Reading a minibinder's interface with a bacterial hydrolase

An arginine on one of the target's helices offers a binder two things at once: a charged tip to pair with and a long stem to lean against. It lies among loops bearing hydrophobic side chains and glycines, in an alpha/beta fold hydrolase from Mammaliicoccus sciuri. Nothing here is measured: the structures are computed, and every judgment of binding is inferred from them.

The target sequence, possibly one domain of the protein: MHSNELKGIFNATGANIYYESKGNGENLLLIHAGIVDSRMWDNEFNLLSEKYRVVRFDLPGFGLSDFTEGSYNYNLIINELLIHLDIHHTHILAASFGGKIALDFYLEKPCKVSEFSAFVSSYKWLECIYFLTKL

The starting binder, 68 residues long: IDLEEFLYGGNERYQRQVLEYIFKSKDKKLVKEMYDFVKDDPDPIYKEQVGDIAYYLNDFELIEEILQ

Folding the sequences together gives this model.
């Protein structure tokens, strides 16, 4: 089975949000850290798409997504992304600032988050990578 | 490239421009300079941000240094 790769933009409350998806199977949403963009997940996006339908997106103000002044409703943005892709349940892998966003979304809409989500924030996820590179 | 403006300035357009340069050039030396610029800052967010950029480049040698 060959992986499908899709790229798109959808509008969430006046901001155009860039996303990519690849692969088939259970859904996996990747949420990037602050200061970077969804390309931080290049390795994971390619590797995990062999087993999952992997989705990554650029948070507003990052990468190829719109920048607008003021605060963003990240829960609404994520919910609109999932609706746009016809996703009802998803695992989440998130880093740093993305981890806070993922937790807030889980607390608001727990029925949309699969039981095996991992929220990684701050230095703890870097420590996991550090230990892996020592092997 | 203005490291103070990139890391402390809050200019999102400039940050996106610098990040695009780093991604295209794979300039690990610049990211190491960023770490040296912030490593003594008592606010851990700046080291965290440099670590995220280092991960972006697969620079596990720098990540190891940051985690020390």

That arginine is target R39, which forms a salt bridge with binder E20. The binder's second helix also reaches the target loop around G63, its fourth lies across target I35, V36 and M40, and its fifth meets target Y123 and L126. Every substitution below is in the binder, and each variant is made from, and compared with, the best design so far, called the working design.

What does E12->R, a charge reversal in the second helix, do?

Prediction: The modelled interface improves. The glutamate rests against target F67 alone, while the arginine reaches target F62 as well. Its long side chain and flat tip plausibly suit these aromatic rings. R12 enters the working design.

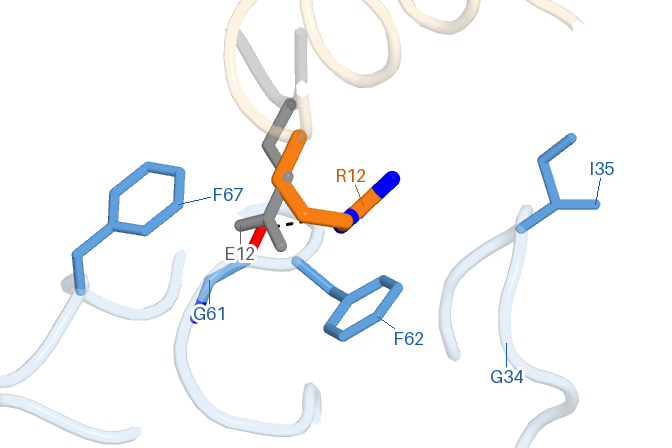
E12->R near target G61, F62 and F67, with the old side chain gray, the new one orange and target residues blue. These views use one predicted model apiece and draw its polar contacts as dashes; the text follows the consensus of the predictions, so the two can differ.

How do E48->H and Q49->D, neighbors in the fourth helix, fare together?

Prediction: The variant is a far poorer predicted binder and has no reliable placement on the target. Beforehand, binder E48 lies against target Y123 and binder Q49 against target I35. A short, charged aspartate may be a poor cover for isoleucine, but either substitution could be responsible. Both are dropped.

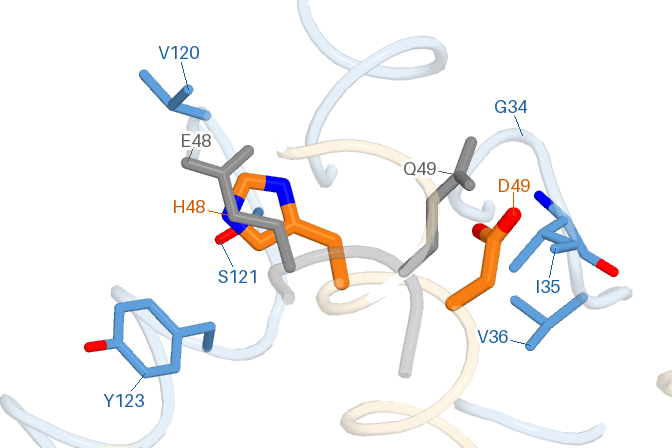
E48->H and Q49->D laid onto the earlier design's pose, near target I35, S121 and Y123.

What about F23->Y in the second helix, with N58->R in the loop after the fourth?

Prediction: This variant scores above the working design. The tyrosine keeps the ring against target R39 and adds a hydrogen bond to target D42. The arginine trades a hydrogen bond with target N43 for packing against it, bonds to the backbone of target M40, and forms a salt bridge with target E44. Both supply donors to an acidic stretch, so the credit cannot be divided. Both are kept.

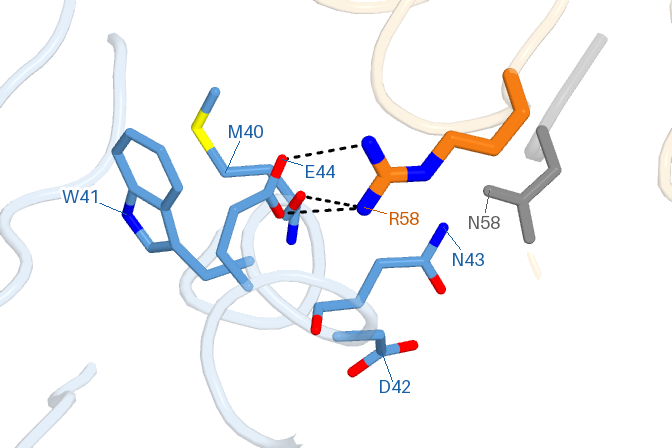
N58->R beside target M40, N43 and E44.

Does I63->V, in the fifth helix, make a difference?

Prediction: The modelled interface deteriorates. Isoleucine packs against target L126, whereas valine, one carbon shorter, loses that contact and only grazes target Y130. Hydrophobic reach seems to matter here, and I63 stays.

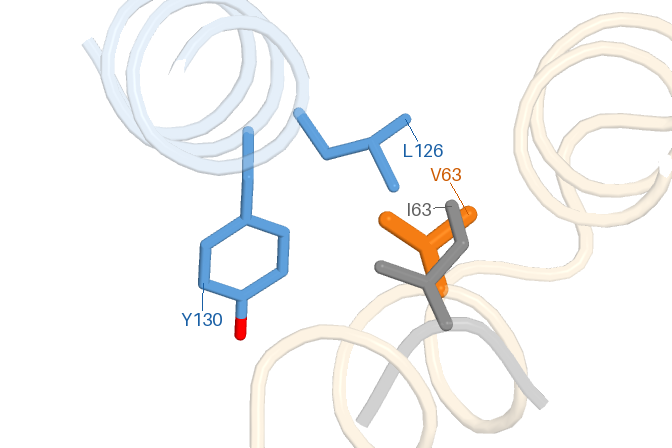
I63->V near target L126 and Y130.

What follows from R58->S in the loop and I66->W in the fifth helix?

Prediction: The result is a poorer predicted binder. Serine hydrogen-bonds to target N43 but gives up the arginine's links to target M40 and E44. Tryptophan, for all its size, finds no lasting partner, where isoleucine touches target Y123. Either loss could matter, and neither substitution is kept.

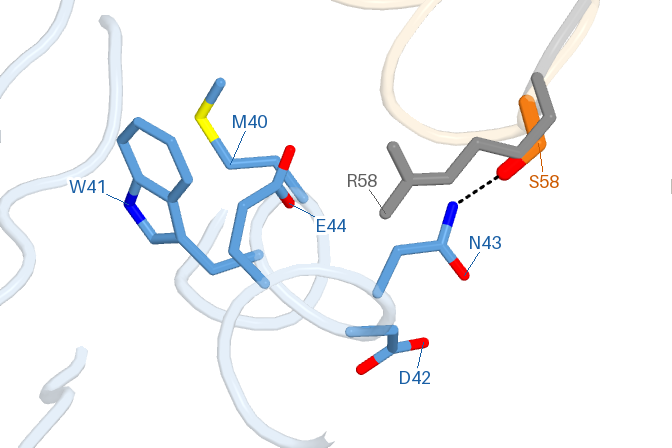
R58->S beside target M40, N43 and E44.

And Q49->K with Y56->F, both in the fourth helix?

Prediction: The variant scores about level with the working design. Lysine leans on target I35 as glutamine does. Phenylalanine still covers target V36, R39 and M40, but loses the tyrosine's contact with target D37 and its hydrogen bonds to D37 and R39. The ring appears to matter more than the hydroxyl, unless the substitutions offset each other. The working design is unchanged.

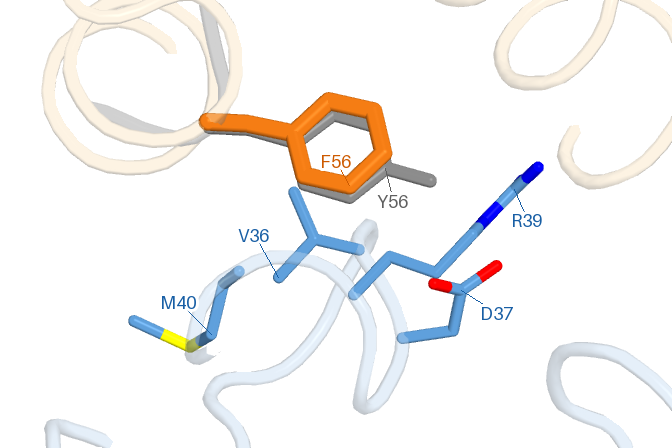
Y56->F among target V36, D37, R39 and M40.

What happens with F6->R in the first helix and Y56->R in the fourth?

Prediction: The variant scores far below the working design, and no trustworthy pose emerges. Binder F6 ordinarily covers target I35, and binder Y56 spans target V36, R39 and M40. Charges now replace rings on largely hydrophobic surface, one of them next to the positive target R39. Either could be costly, and both are discarded.

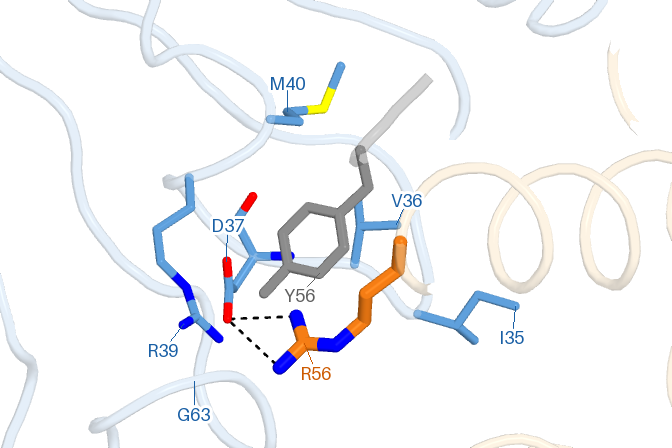
Y56->R near target V36, D37, R39 and M40.

Where do L19->Q in the second helix and Y55->W in the fourth lead?

Prediction: The modelled interface deteriorates sharply. Glutamine leaves the leucine's partner, target V36, to touch target I35 and hydrogen-bond to its backbone. Tryptophan meets target W125 and L126, but loses the tyrosine's packing on target M40 and I129 and its hydrogen bond to target E44. The new contacts apparently do not repay the old, and the pair is set aside.

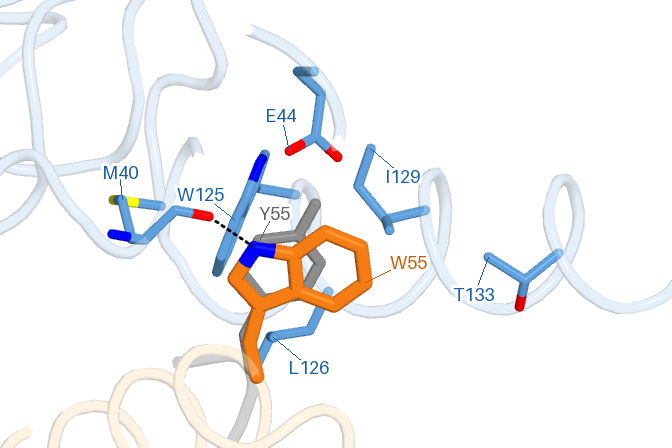
Y55->W near target M40, E44, W125, L126 and I129.

What does R16->Y do in the second helix?

Prediction: It gives a much poorer predicted binder. The arginine lies along target G61, F62 and G63 and hydrogen-bonds to the backbone of G63 and S65. Tyrosine keeps only a contact with G63. Exposed backbone oxygens suit a flexible side chain with several donors, which a rigid ring probably cannot imitate. R16 remains.

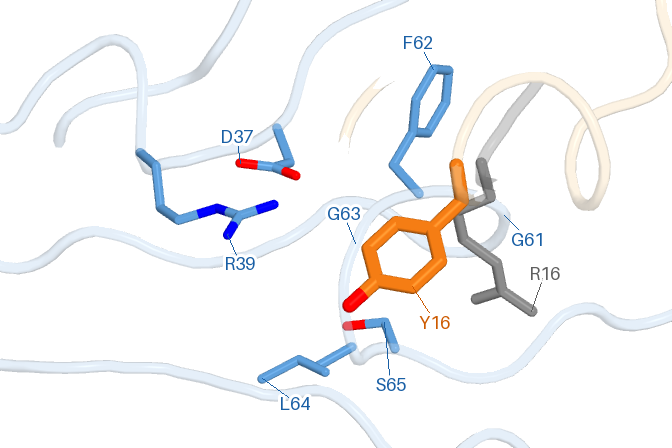
R16->Y beside target G61, F62, G63 and S65.

How does Y55->F in the fourth helix combine with R58->L in the loop?

Prediction: The variant falls far below the working design, with no dependable binding pose. Binder Y55 and R58 both engage target E44, by hydrogen bond and salt bridge respectively, and neither replacement can do so. Leaving that carboxylate without partners is a plausible cause, though the substitutions are not separated. Neither is adopted.

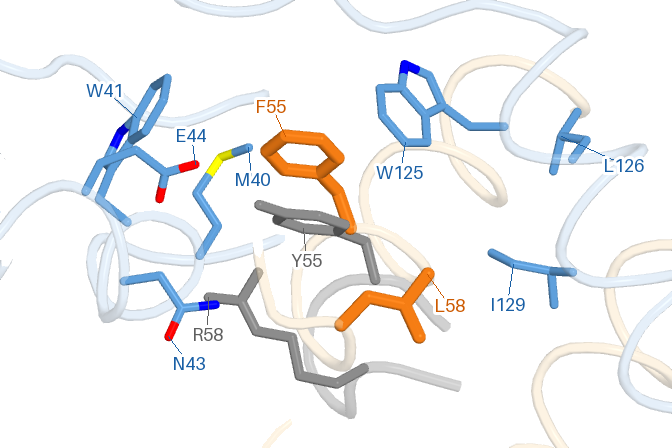
Y55->F and R58->L near target M40, N43, E44 and W125.

What comes of D52->F in the fourth helix with R58->H in the loop?

Prediction: This is a poorer predicted binder. Aspartate touches target A33 and hydrogen-bonds to target S122; phenylalanine loses the bond but spreads across target A33, M40, A95, S96, S122 and W125. Histidine merely brushes target N43, without the arginine's bonds. The broader packing does not rescue the pair, though the ring's own effect is unknown. The working design stands.

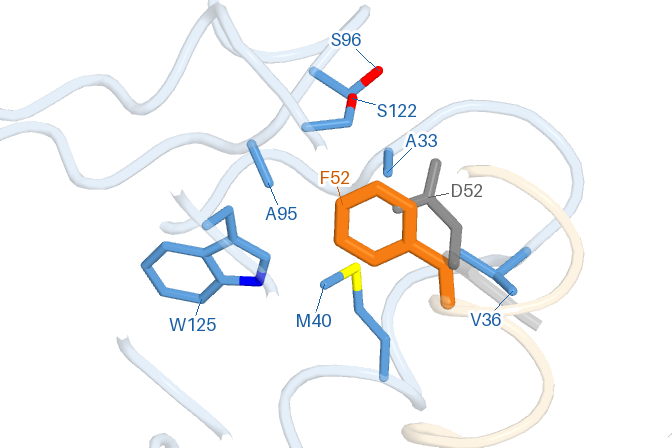
D52->F among target A33, M40, S96, S122 and W125.

What if the only substitution is L19->Y, in the second helix?

Prediction: The modelled interface deteriorates greatly. Tyrosine retains the contact with target V36 and adds one with target D37, but binder Y56 loses its hold on both. The larger ring seems to crowd out a neighbor on the binder's own side of the interface. It is not kept.

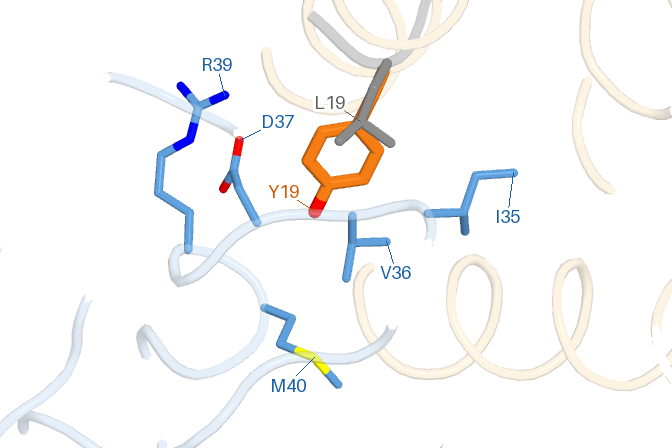
L19->Y near target V36, D37 and R39.

And L19->F, accompanied by R58->A in the loop?

Prediction: The variant scores well below the working design, by a large margin. Phenylalanine touches target V36 and D37, and binder Y56 again loses both, suggesting that the ring does the crowding with or without a hydroxyl. Alanine also forfeits the arginine's contacts, so the blame may be shared. Both are dropped.

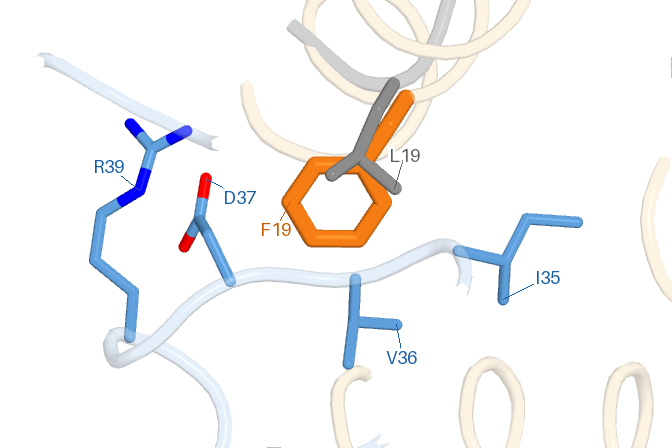
L19->F near target I35, V36 and D37.

How does Y56->F in the fourth helix fare alongside L67->W in the fifth?

Prediction: Together they make a better predicted binder. Phenylalanine keeps the ring on target V36, R39 and M40 without the hydroxyl's bonds. Tryptophan rests on target S122, where leucine meets target Y123, E127 and Y130, and binder D52 switches its hydrogen bond from target S122 to S96. The earlier level result with Y56->F hints at a role for tryptophan, but that variant also carried Q49->K, and the contacts do not clearly explain the gain. Both substitutions are carried forward.

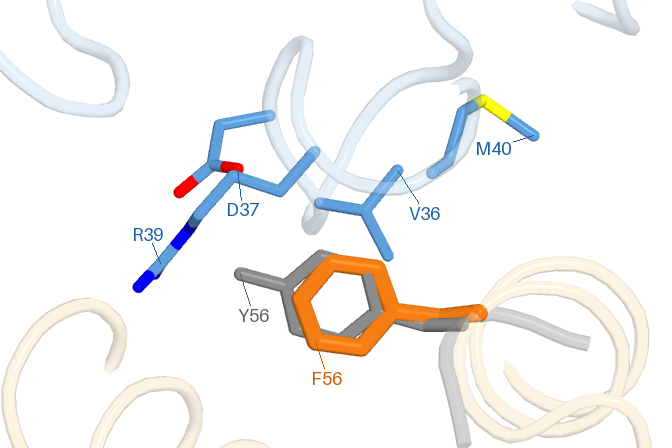
Y56->F against target V36, R39 and M40.

What is the effect of E20->R in the second helix with D52->E in the fourth?

Prediction: The modelled interface deteriorates severely, and the binder shifts on the target. Position 20 loses its salt bridge to target R39 and finds no stable replacement, as might be expected of like charges. The longer acid at 52 keeps target A33 and S96 while reaching target I35 and W125. Either could drive the shift, and neither is retained.

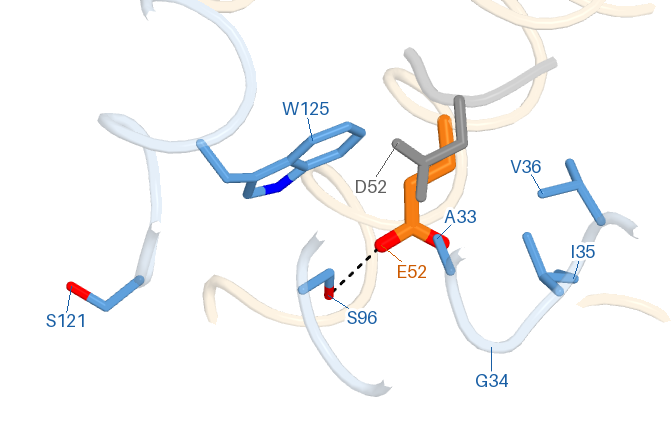
D52->E near target A33, I35, S96 and W125.

What about R12->N and L19->I, both in the second helix?

Prediction: The variant scores above the working design. Asparagine preserves the hydrogen bond that the arginine by now makes to the backbone of target G61, and the contact with target F67, while letting go of target F62. Isoleucine touches target I35 as well as V36, and binder F56 gains target D37. A compact branched chain may fit without crowding, although its contribution is not isolated. Both join the working design.

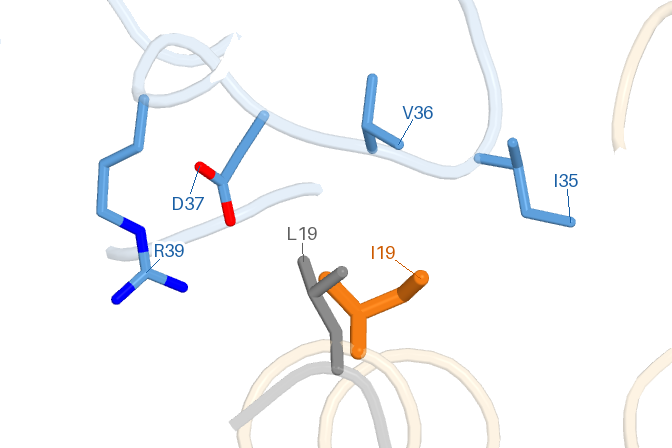
L19->I beside target I35 and V36.

How do E48->A and G51->I play out in the fourth helix?

Prediction: They yield a poorer predicted binder. Alanine loses the glutamate's light touch on target S121 and S122, while isoleucine presses on S122, which glycine only skims. Binder Y23 also stops packing against target D42. Hydrophobic bulk may suit these serines badly, but the contacts leave the cause uncertain. Both are set aside.

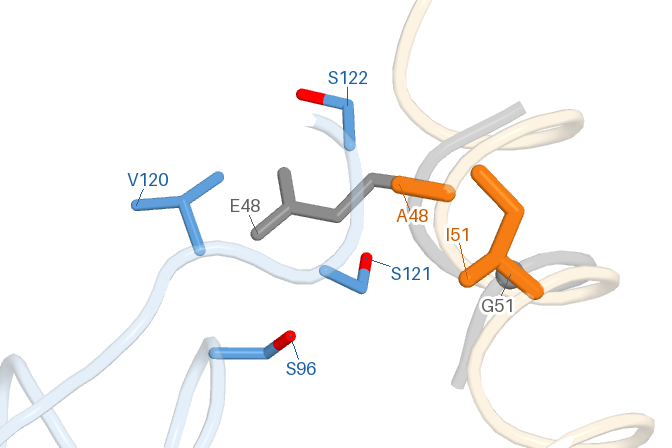
E48->A and G51->I near target S121 and S122.

Does W67->F, in the binder's fifth helix, change the picture?

Prediction: The modelled interface holds about steady. In the working design the tryptophan now lies against target Y123, while phenylalanine only grazes target S121 and Y123. This contact seems tolerant of a smaller ring. With no gain, W67 stays.

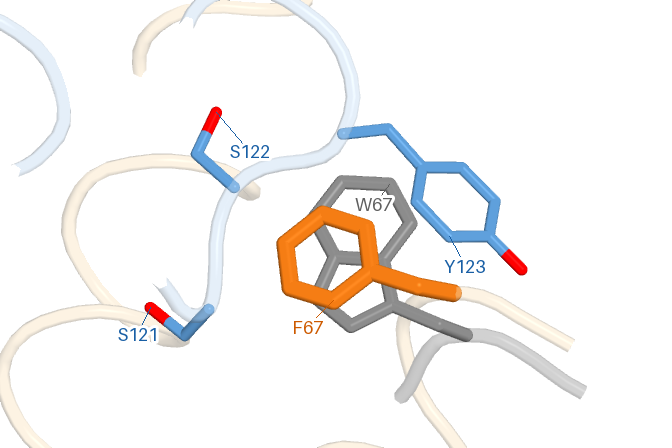
W67->F near target S121, S122 and Y123.

What if I19->V in the second helix accompanies W67->F?

Prediction: The variant scores roughly the same as the working design. Valine exchanges the isoleucine's packing on target I35 and V36 for glancing contacts with them and with target D37 and R39. The binder's phenylalanine at 67 rests on target Y123. Since W67->F alone changes little, valine also appears tolerated. Neither is taken up.

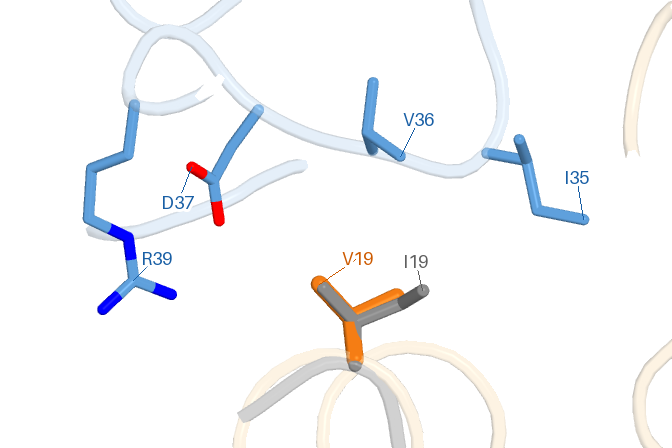
I19->V near target I35, V36, D37 and R39.

The best design overall carries E12->N (by way of arginine), L19->I, F23->Y, Y56->F, N58->R and L67->W. It is a far better predicted binder than the start, and its interface is modelled with confidence.

The final sequence: IDLEEFLYGGNNRYQRQVIEYIYKSKDKKLVKEMYDFVKDDPDPIYKEQVGDIAYFLRDFELIEEIWQ

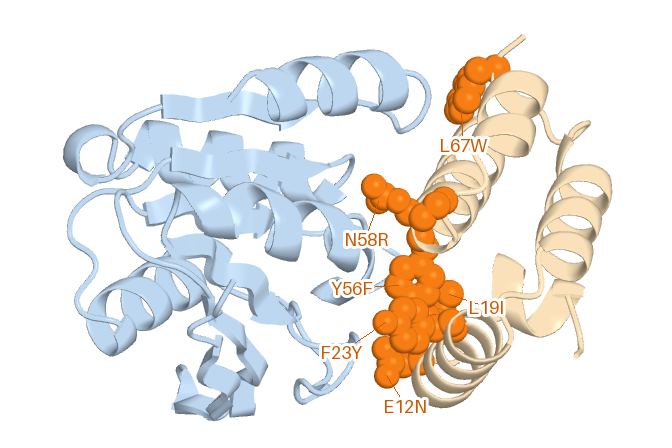
The whole final complex, with the target pale blue, the binder pale orange and the side chains that differ from the start as orange spheres.

What, then, does this target want? The predictions favor nonpolar cover for target I35, V36 and M40, supplied by binder F6, I19, I53, Y55 and F56. Position 19 does best with an aliphatic side chain, and position 56 accepts either tyrosine or phenylalanine. Near target W125 and Y123, they favor isoleucine over valine at binder 63 and allow either tryptophan or phenylalanine at binder 67.

Around that cover, the predictions favor well-matched polar partners. Binder R16 bonds to the backbone of target G63 and S65, and binder N12 to that of target G61. Binder E20 pairs with target R39, binder Y23 with target D42, and binder D52 with target S96, while binder Y55 and R58 share target E44. Apart from R16, support for these polar choices comes from combined substitutions and is less certain.

The clearest things to avoid, on these predictions, are a ring at binder 19, tyrosine in place of R16 and a shorter side chain at 63. More tentatively, they argue against charges in place of the rings at 6 and 56, a positive charge at 20, and removing the partners of target E44.